Designing a nanobody against Exodeoxyribonuclease VIII

The starting design is a nanobody (VHH) that sits with all three CDR loops against helices and neighbouring loops of Exodeoxyribonuclease VIII from Sphingobacterium. All structures and binding effects described here are computed, and none is measured. Residues are numbered sequentially along each chain, not by an antibody scheme.

Target sequence: MERLFTDVMIDIETLDTTPTSVILSIGAVPFNIGDGQAGQEYSSKCNVSMQVRDGHTIGMETLKWWIEQDAGVLSNSLSGGEWVRRSVENLNDFISEKCVDEVRLWSNSPSFDLVILKNALNNPWPFPFWRERDVRTFVAIRSEIAKEFARKATHDPVDDCLRQIDMVCAVYWDLNGISI

Starting binder sequence: EVQLVESGGGLVQAGDSLRLSCTASGRSPNTFIRAWFRQAPGKEREFVSVIITFNGKTDYADSVRGRFSISADSAKNTVYLQMNSLKPEDTAVYYCAVIGLNAPYRFRSEDGAAHWGQGTQVTVSS

Predicted complex (target, then binder):
Amino acid sequence: MERLFTDVMIDIETLDTTPTSVILSIGAVPFNIGDGQAGQEYSSKCNVSMQVRDGHTIGMETLKWWIEQDAGVLSNSLSGGEWVRRSVENLNDFISEKCVDEVRLWSNSPSFDLVILKNALNNPWPFPFWRERDVRTFVAIRSEIAKEFARKATHDPVDDCLRQIDMVCAVYWDLNGISI
Amino acid sequence: EVQLVESGGGLVQAGDSLRLSCTASGRSPNTFIRAWFRQAPGKEREFVSVIITFNGKTDYADSVRGRFSISADSAKNTVYLQMNSLKPEDTAVYYCAVIGLNAPYRFRSEDGAAHWGQGTQVTVSS
């Protein structure tokens, strides 16, 4: 049986900024904060039309932002994809399979990513709230380090997870006093 | 998985300079501790230099200190080894490496490296 991970980084792409937001995509990467190892990712593209039909929201300011970034990428994101409830169920199964029971769920930030994911799930959220970790709050302890990992927004939530793992691990490593 | 590609090796004369490059690509996180090692024929792979890319801290083997300089370009995910005042003793295959976060105190040993490049030959003739 493969080693279980202690942490998971979660990132989503959305068309709004409220709990009812349409989700475009979900990425998650399990990792061990202590040694920086990361596992195979979870990735899912979510069906926009089914979400809108179910009453999920699109924010005009968010939509304008996407068009300004790359209208072609947005257009591709709007077609196809998985039923969002299935995508979130599969995410939670993935976490339970790859991670320890005491897993820490990281995102930037849970008040955005996890709230939206919880709202998209018809069943109770299976993870205790005290396991949630906020990338934004944690890396602020060493904001000068976090700045070295700042990048343009990407359209791939797995790439954003990897960048956030870099930031968290670098700050953690620095806080533990390890230097060359 | 991360892939490391070295370039810039070649044949030069003693006293010349040469600059090696190492570009990291792929989807592996935590590649911010970067190092150069070298291996002469019949010898063990030995430490040359290390850099922490996000803060610019560096270290060098005594045999190259003052002659070699390591630097990084984070936008290109590339590290460089500027080798000045080259000597025949610098002849080796030069490897770049990523040092694992669980082994930062072992950056002078090949045991600390999580990922290796394929190497680039540097030959310094008299």
């Amino acid at each position: 049986m493969e080693r279980l991970f202690t942490d998971v980084m979660i990132d989503i792409e959305t068309l709004d900024t409220t709990p009812t937001s349409v989700i475009l995509s979900i990425g998650a990467v399990p990792f061990n904060i202590g040694d920086g190892q990361a596992g195979q990712e979870y990735s899912s593209k979510c069906n926009v039309s089914m979400q809108v039909r179910d009453g999920h929201t699109i924010g005009m300011e968010t939509l304008k932002w996407w068009i300004e970034q790359d209208a072609g990428v947005l257009s591709n994101s709007l077609s196809g994809g998985e039923w969002v409830r299935r995508s979130v169920e599969n995410l939670n199964d993935f976490i339970s399979e790859k991670c320890v029971d005491e897993v820490r769920l990281w995102s930037n930030s849970p008040s955005f990513d996890l709230v939206i994911l919880k709202n998209a799930l018809n069943n109770p959220w299976p993870f205790p709230f005290w396991r949630e970790r906020d990338v934004r709050t944690f890396v602020a302890i060493r904001s000068e380090i976090a700045k070295e990992f700042a990048r343009k927004a990407t359209h791939d939530p797995v790439d954003d997870c990897l960048r956030q793992i870099d930031m968290v691990c670098a700050v953690y490593w620095d806080l533990n006093g390890i230097s060359i | 998985e991360v892939q490391l590609v070295e370039s810039g090796g070649g044949l030069v004369q003693a006293g010349d300079s040469l600059r090696l490059s190492c570009t990291a690509s792929g989807r592996s996180p935590n590649t911010f501790i970067r190092a150069w090692f070298r291996q002469a024929p019949g010898k063990e792979r030995e430490f040359v230099s290390v850099i922490i890319t996000f803060n610019g801290k560096t270290d060098y083997a005594d045999s190259v200190r003052g002659r070699f300089s390591i630097s990084a370009d984070s936008a290109k995910n590339t590290v460089y080894l500027q080798m000045n005042s080259l000597k025949p003793e610098d002849t080796a295959v030069y490897y770049c490496a990523v040092i694992g976060l669980n082994a930062p105190y072992r950056f002078r040993s090949e045991d600390g490296a999580a990922h290796w490049g394929q190497g680039t030959q540097v030959t310094v003739s008299s």

In CDR1, the binder's R27 forms salt bridges with the target's D156 and D159, while P29 rests on A38, L162 and I165. Binder N30 hydrogen bonds to the target's G36 and D166, and binder F32 and I33 reach F149, A170 and W173. In CDR2, F54 lies against the target's I145, E148, F149 and A170, with V50 and I52 on target I180. CDR3 meets the target at D35, I178 and I180. Each round makes substitutions in the reference, the best design so far, and is compared with it.

Round 1 combines I52->V, N102->D and Y105->S, and predicted affinity holds steady. The shorter V52 still packs on the target's I180. D102 only grazes target D35, where N102 packed, and position 105 makes no stable contact either way. The individual effects could be small or could cancel. The reference is unchanged.

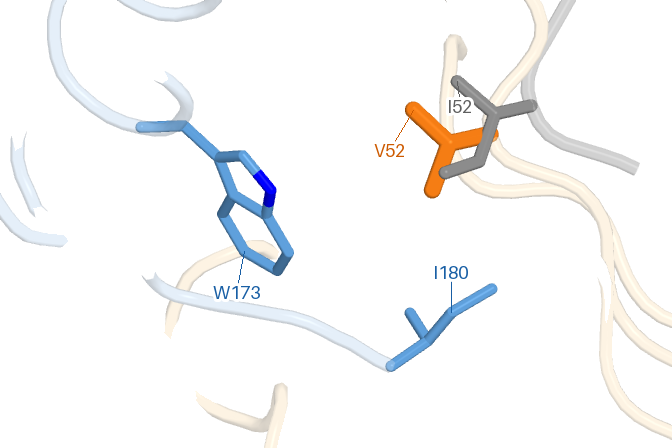
I52->V beside target W173 and I180, with the old side chain in gray, the new one in orange and target residues in blue. The close-ups each come from a single predicted structure, whose polar contacts are dashed; only those that persist from model to model count as bonds in the text.

Round 2 is F32->W, a probable improvement in the model. W32 keeps the phenylalanine's contacts with target F149 and A170 and adds W173. The larger indole ring appears to cover more of this hydrophobic patch. W32 is carried forward.

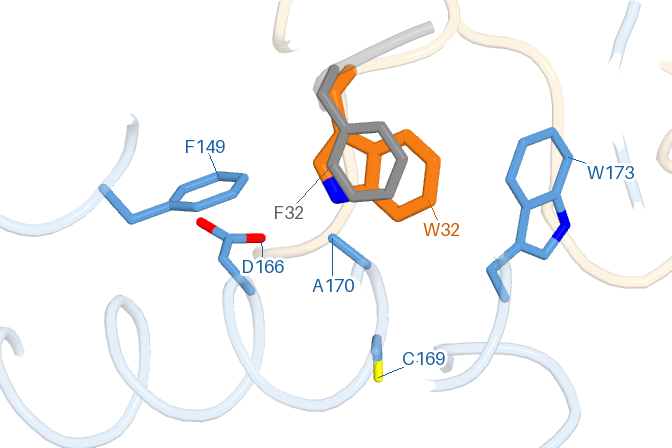
F32->W among target F149, A170 and W173.

For the round 3 variant, with I33->L, R106->G and A114->K, predicted affinity rises. L33 only brushes target W173 and I180, whereas I33 packed on W173. Position 106 has no stable contact before or after, and K114 comes into light contact with target G36. Elsewhere in CDR3, binder F107 takes over from P104 in packing on the target's W173 and I178. That exchange may help, but no single substitution can be credited, and all three enter the reference.

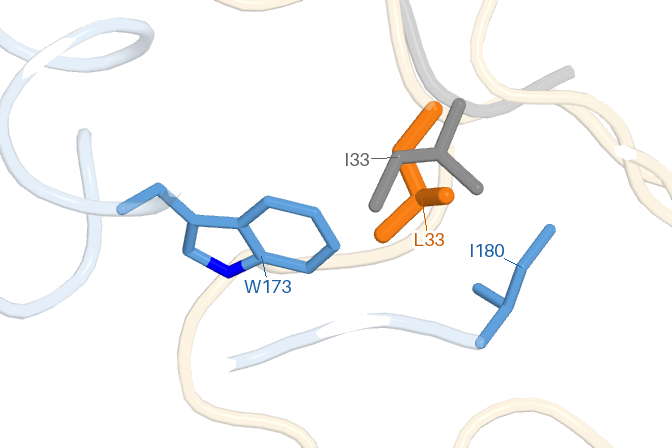
I33->L near target W173 and I180.

Should the binder carry A103->K, as in round 4, its affinity is expected to fall. Neither side chain makes a lasting contact with the target, so the contacts do not explain the loss. A103 stays.

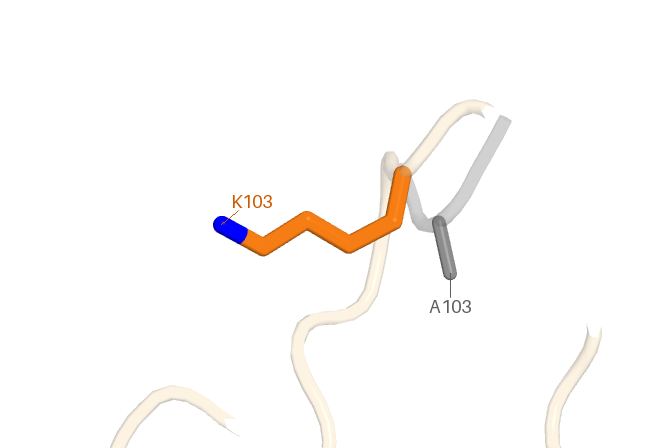
A103->K, with no target residue close enough to draw.

Round 5 is L101->W, a predicted impairment. L101 packs on target D35, G36 and W173, and its backbone hydrogen bonds to W173. The tryptophan keeps that packing and adds C169, but trades the bond to W173 for one to the backbone of D35. The bulky ring may shift the loop at a cost that the added contact does not repay. L101 is retained.

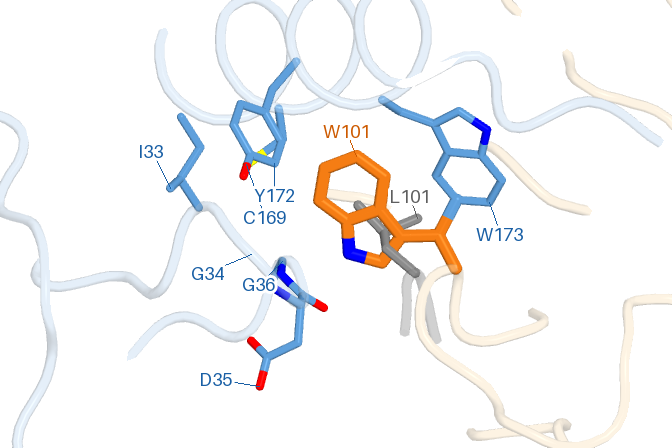
L101->W beside target D35, G36, C169 and W173.

With L101->N in round 6, computed affinity falls sharply. N101 still touches target D35 and W173 but loses G36 and the backbone hydrogen bond. Binder N102 also comes off D35, although binder D59 gains contact with target I180. Both replacements at 101 lose the bond to W173, which suggests that leucine's size and nonpolar shape hold the loop where it can form. The reference keeps leucine.

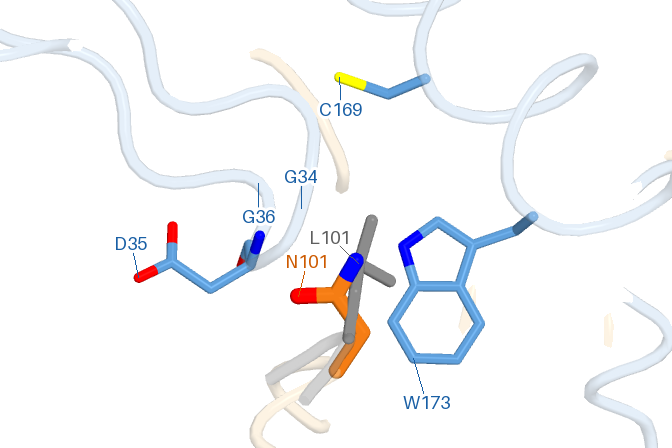
L101->N beside target D35, G36 and W173.

If the binder carries N102->G, in round 7, predicted affinity stays about level. Removing the side chain reduces the packing on target D35 to a glancing touch, so that contact seems to contribute little. N102 remains.

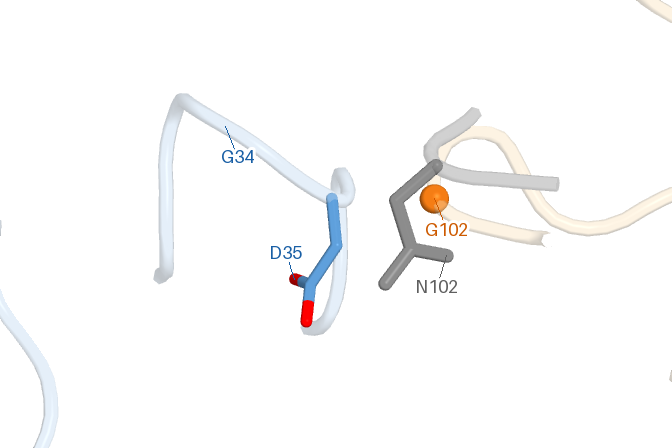
N102->G near target G34 and D35.

Round 8 is R27->K, a large impairment by prediction. Arginine pairs with both D156 and D159 on the target and packs on V158. Lysine pairs only with D159 and leans on L162 instead. The charge is the same, so the likely difference is arginine's broad guanidinium group, which can span the two carboxylates. R27 is kept.

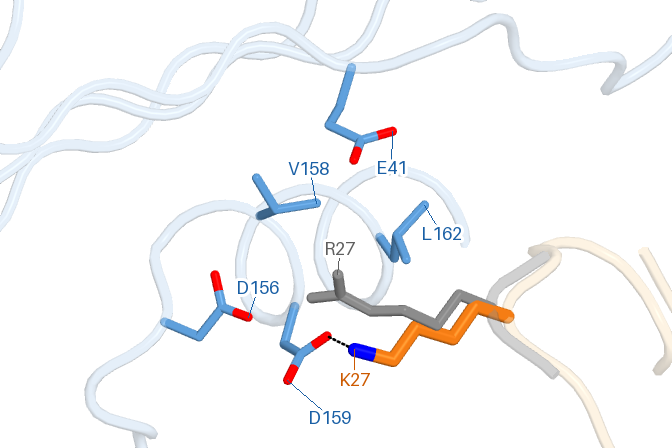
R27->K near target D156, V158, D159 and L162.

For R27->L, F54->I and K57->R together, in round 9, modelled affinity drops steeply. The variant cannot be placed reliably on the target, so its contacts are unknown. It gives up the charge that pairs with target D156 and D159 and the ring that lies on I145, E148, F149 and A170, while the replaced K57 only skimmed target S179 and I180. The first two changes are plausible causes, but this round cannot separate them, and none of the three is kept.

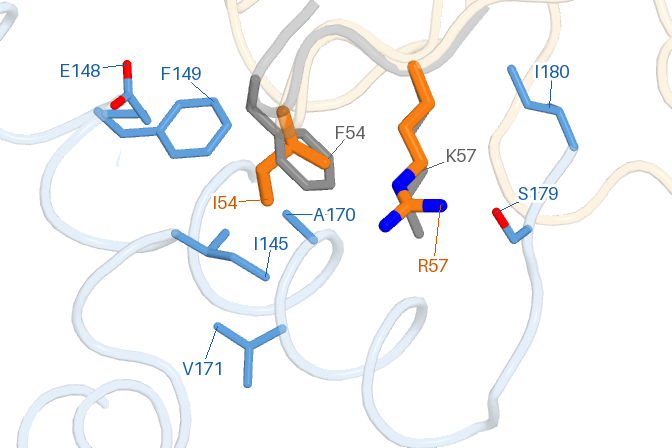
F54->I and K57->R laid onto the reference's pose, near target I145, F149, A170, S179 and I180.

Should the binder carry K114->D, in round 10, its affinity is predicted to fall a long way. The aspartate gains a hydrogen bond to target Q37, where lysine merely brushed G36, so the contacts alone do not account for this. One possibility is that a negative charge is unwelcome near the target's acidic D35 loop. K114 stays.

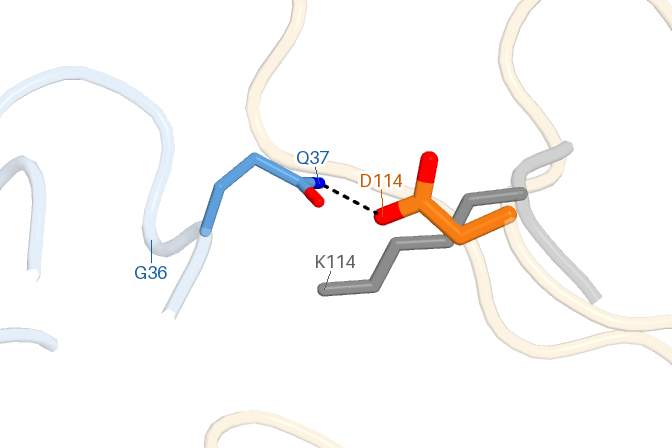
K114->D beside target G36 and Q37.

Round 11 brings W32->F, G106->Q and K114->E, and the prediction is a severe impairment. F32 holds target A170 but loses F149 and W173. Q106, like glycine, has no stable contact, and E114 hydrogen bonds to target Q37. Binder P104 displaces F107 from the target's W173 and I178, and binder S74 gains a hydrogen bond to target E148. The result agrees with rounds 2 and 10, though the blame cannot be divided. The reference stands.

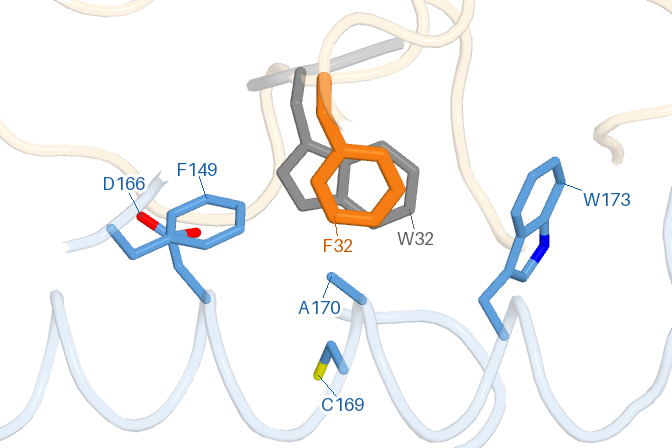
W32->F among target F149, A170 and W173.

For I52->V alone, in round 12, predicted affinity rises. Valine packs on target W173 and I180 just as isoleucine does in the reference, and the binder's F54 now reaches W173 too. The smaller side chain may leave room for that ring to settle. Round 1 showed no gain with this substitution, but it had different companions and an earlier background. V52 joins the reference.

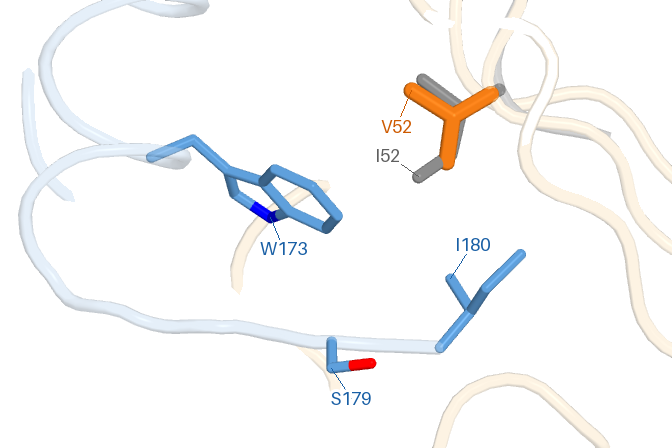
I52->V beside target W173, S179 and I180.

With F54->L, in round 13, the binder is expected to lose much of its affinity. F54 spans target I145, E148, F149, A170 and W173, whereas the leucine variant has no dependable pose. As with the isoleucine-containing variant of round 9, an aliphatic side chain seems a poor stand-in for the broad, flat ring. F54 is retained.

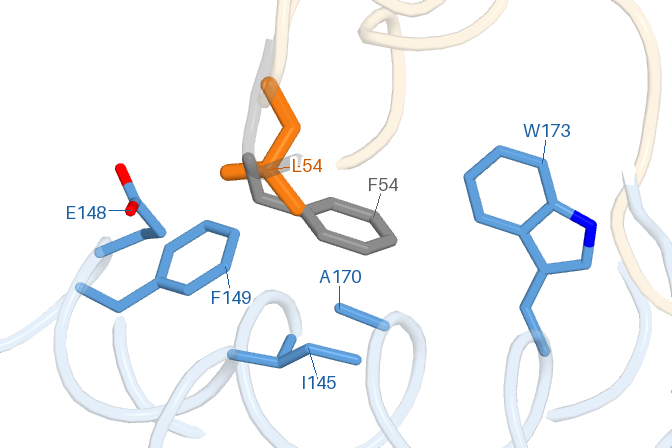
F54->L near target I145, E148, F149, A170 and W173.

Round 14 is P29->K, a major impairment in the model. Proline fits against target A38, L162 and I165, but lysine keeps only L162. Binder N30 also loses target C169, and binder L101 loses G36 and its hydrogen bond to W173. Proline probably both fills a nonpolar spot and stiffens CDR1, helping to seat other residues. P29 stays.

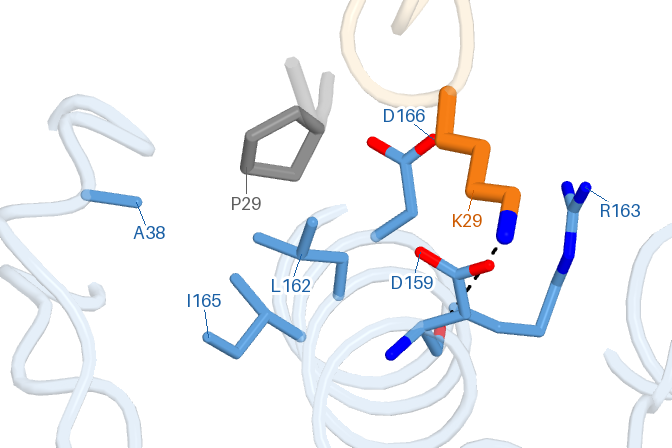
P29->K near target A38, L162 and I165.

For R27->S, in round 15, computed affinity falls. Serine is short and uncharged, loses both salt bridges and the packing on target V158, and only grazes L162. This again points to arginine's pairing with D156 and D159, although the contacts do not explain why serine costs less than lysine. R27 remains.

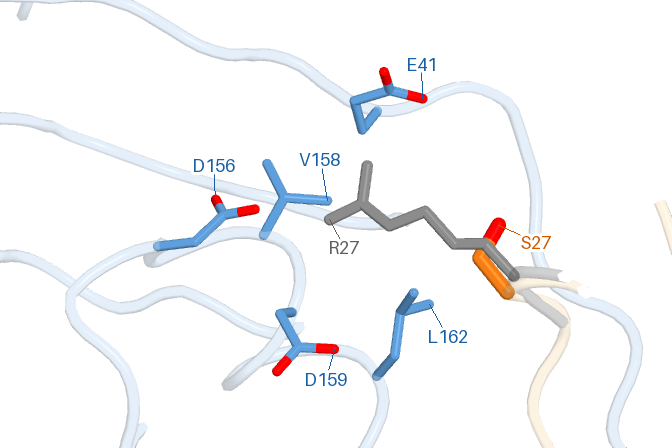
R27->S near target D156, V158, D159 and L162.

The best design overall is the round 12 variant, which carries F32->W, I33->L, I52->V, R106->G and A114->K. It is predicted to bind far better than the start, and its interface is modelled with confidence.

Final binder sequence: EVQLVESGGGLVQAGDSLRLSCTASGRSPNTWLRAWFRQAPGKEREFVSVIVTFNGKTDYADSVRGRFSISADSAKNTVYLQMNSLKPEDTAVYYCAVIGLNAPYGFRSEDGAKHWGQGTQVTVSS

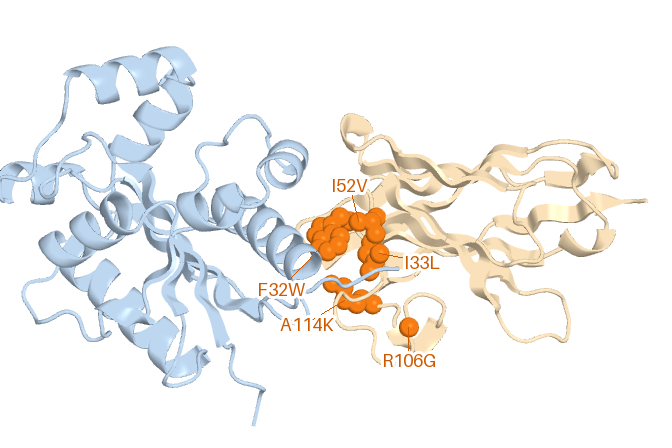
The final complex, with the target in pale blue, the binder in pale orange and side chains that differ from the start as orange spheres.

The predictions favor a binder that gathers hydrophobic side chains around the target's F149, A170, W173 and I180: tryptophan at 32, phenylalanine at 54 and a compact valine at 52. They also favor arginine at 27 for the target's D156 and D159, proline at 29 against L162 and I165, and leucine at 101 between the D35 loop and W173. Binder N30 and F107 complete the interface, though neither is varied, and position 102 tolerates glycine. The changes to avoid are a smaller or aliphatic side chain in place of the rings at 32 and 54, lysine or serine at 27, a bulky or polar residue at 101, lysine at 29 or 103, and an acidic residue at 114.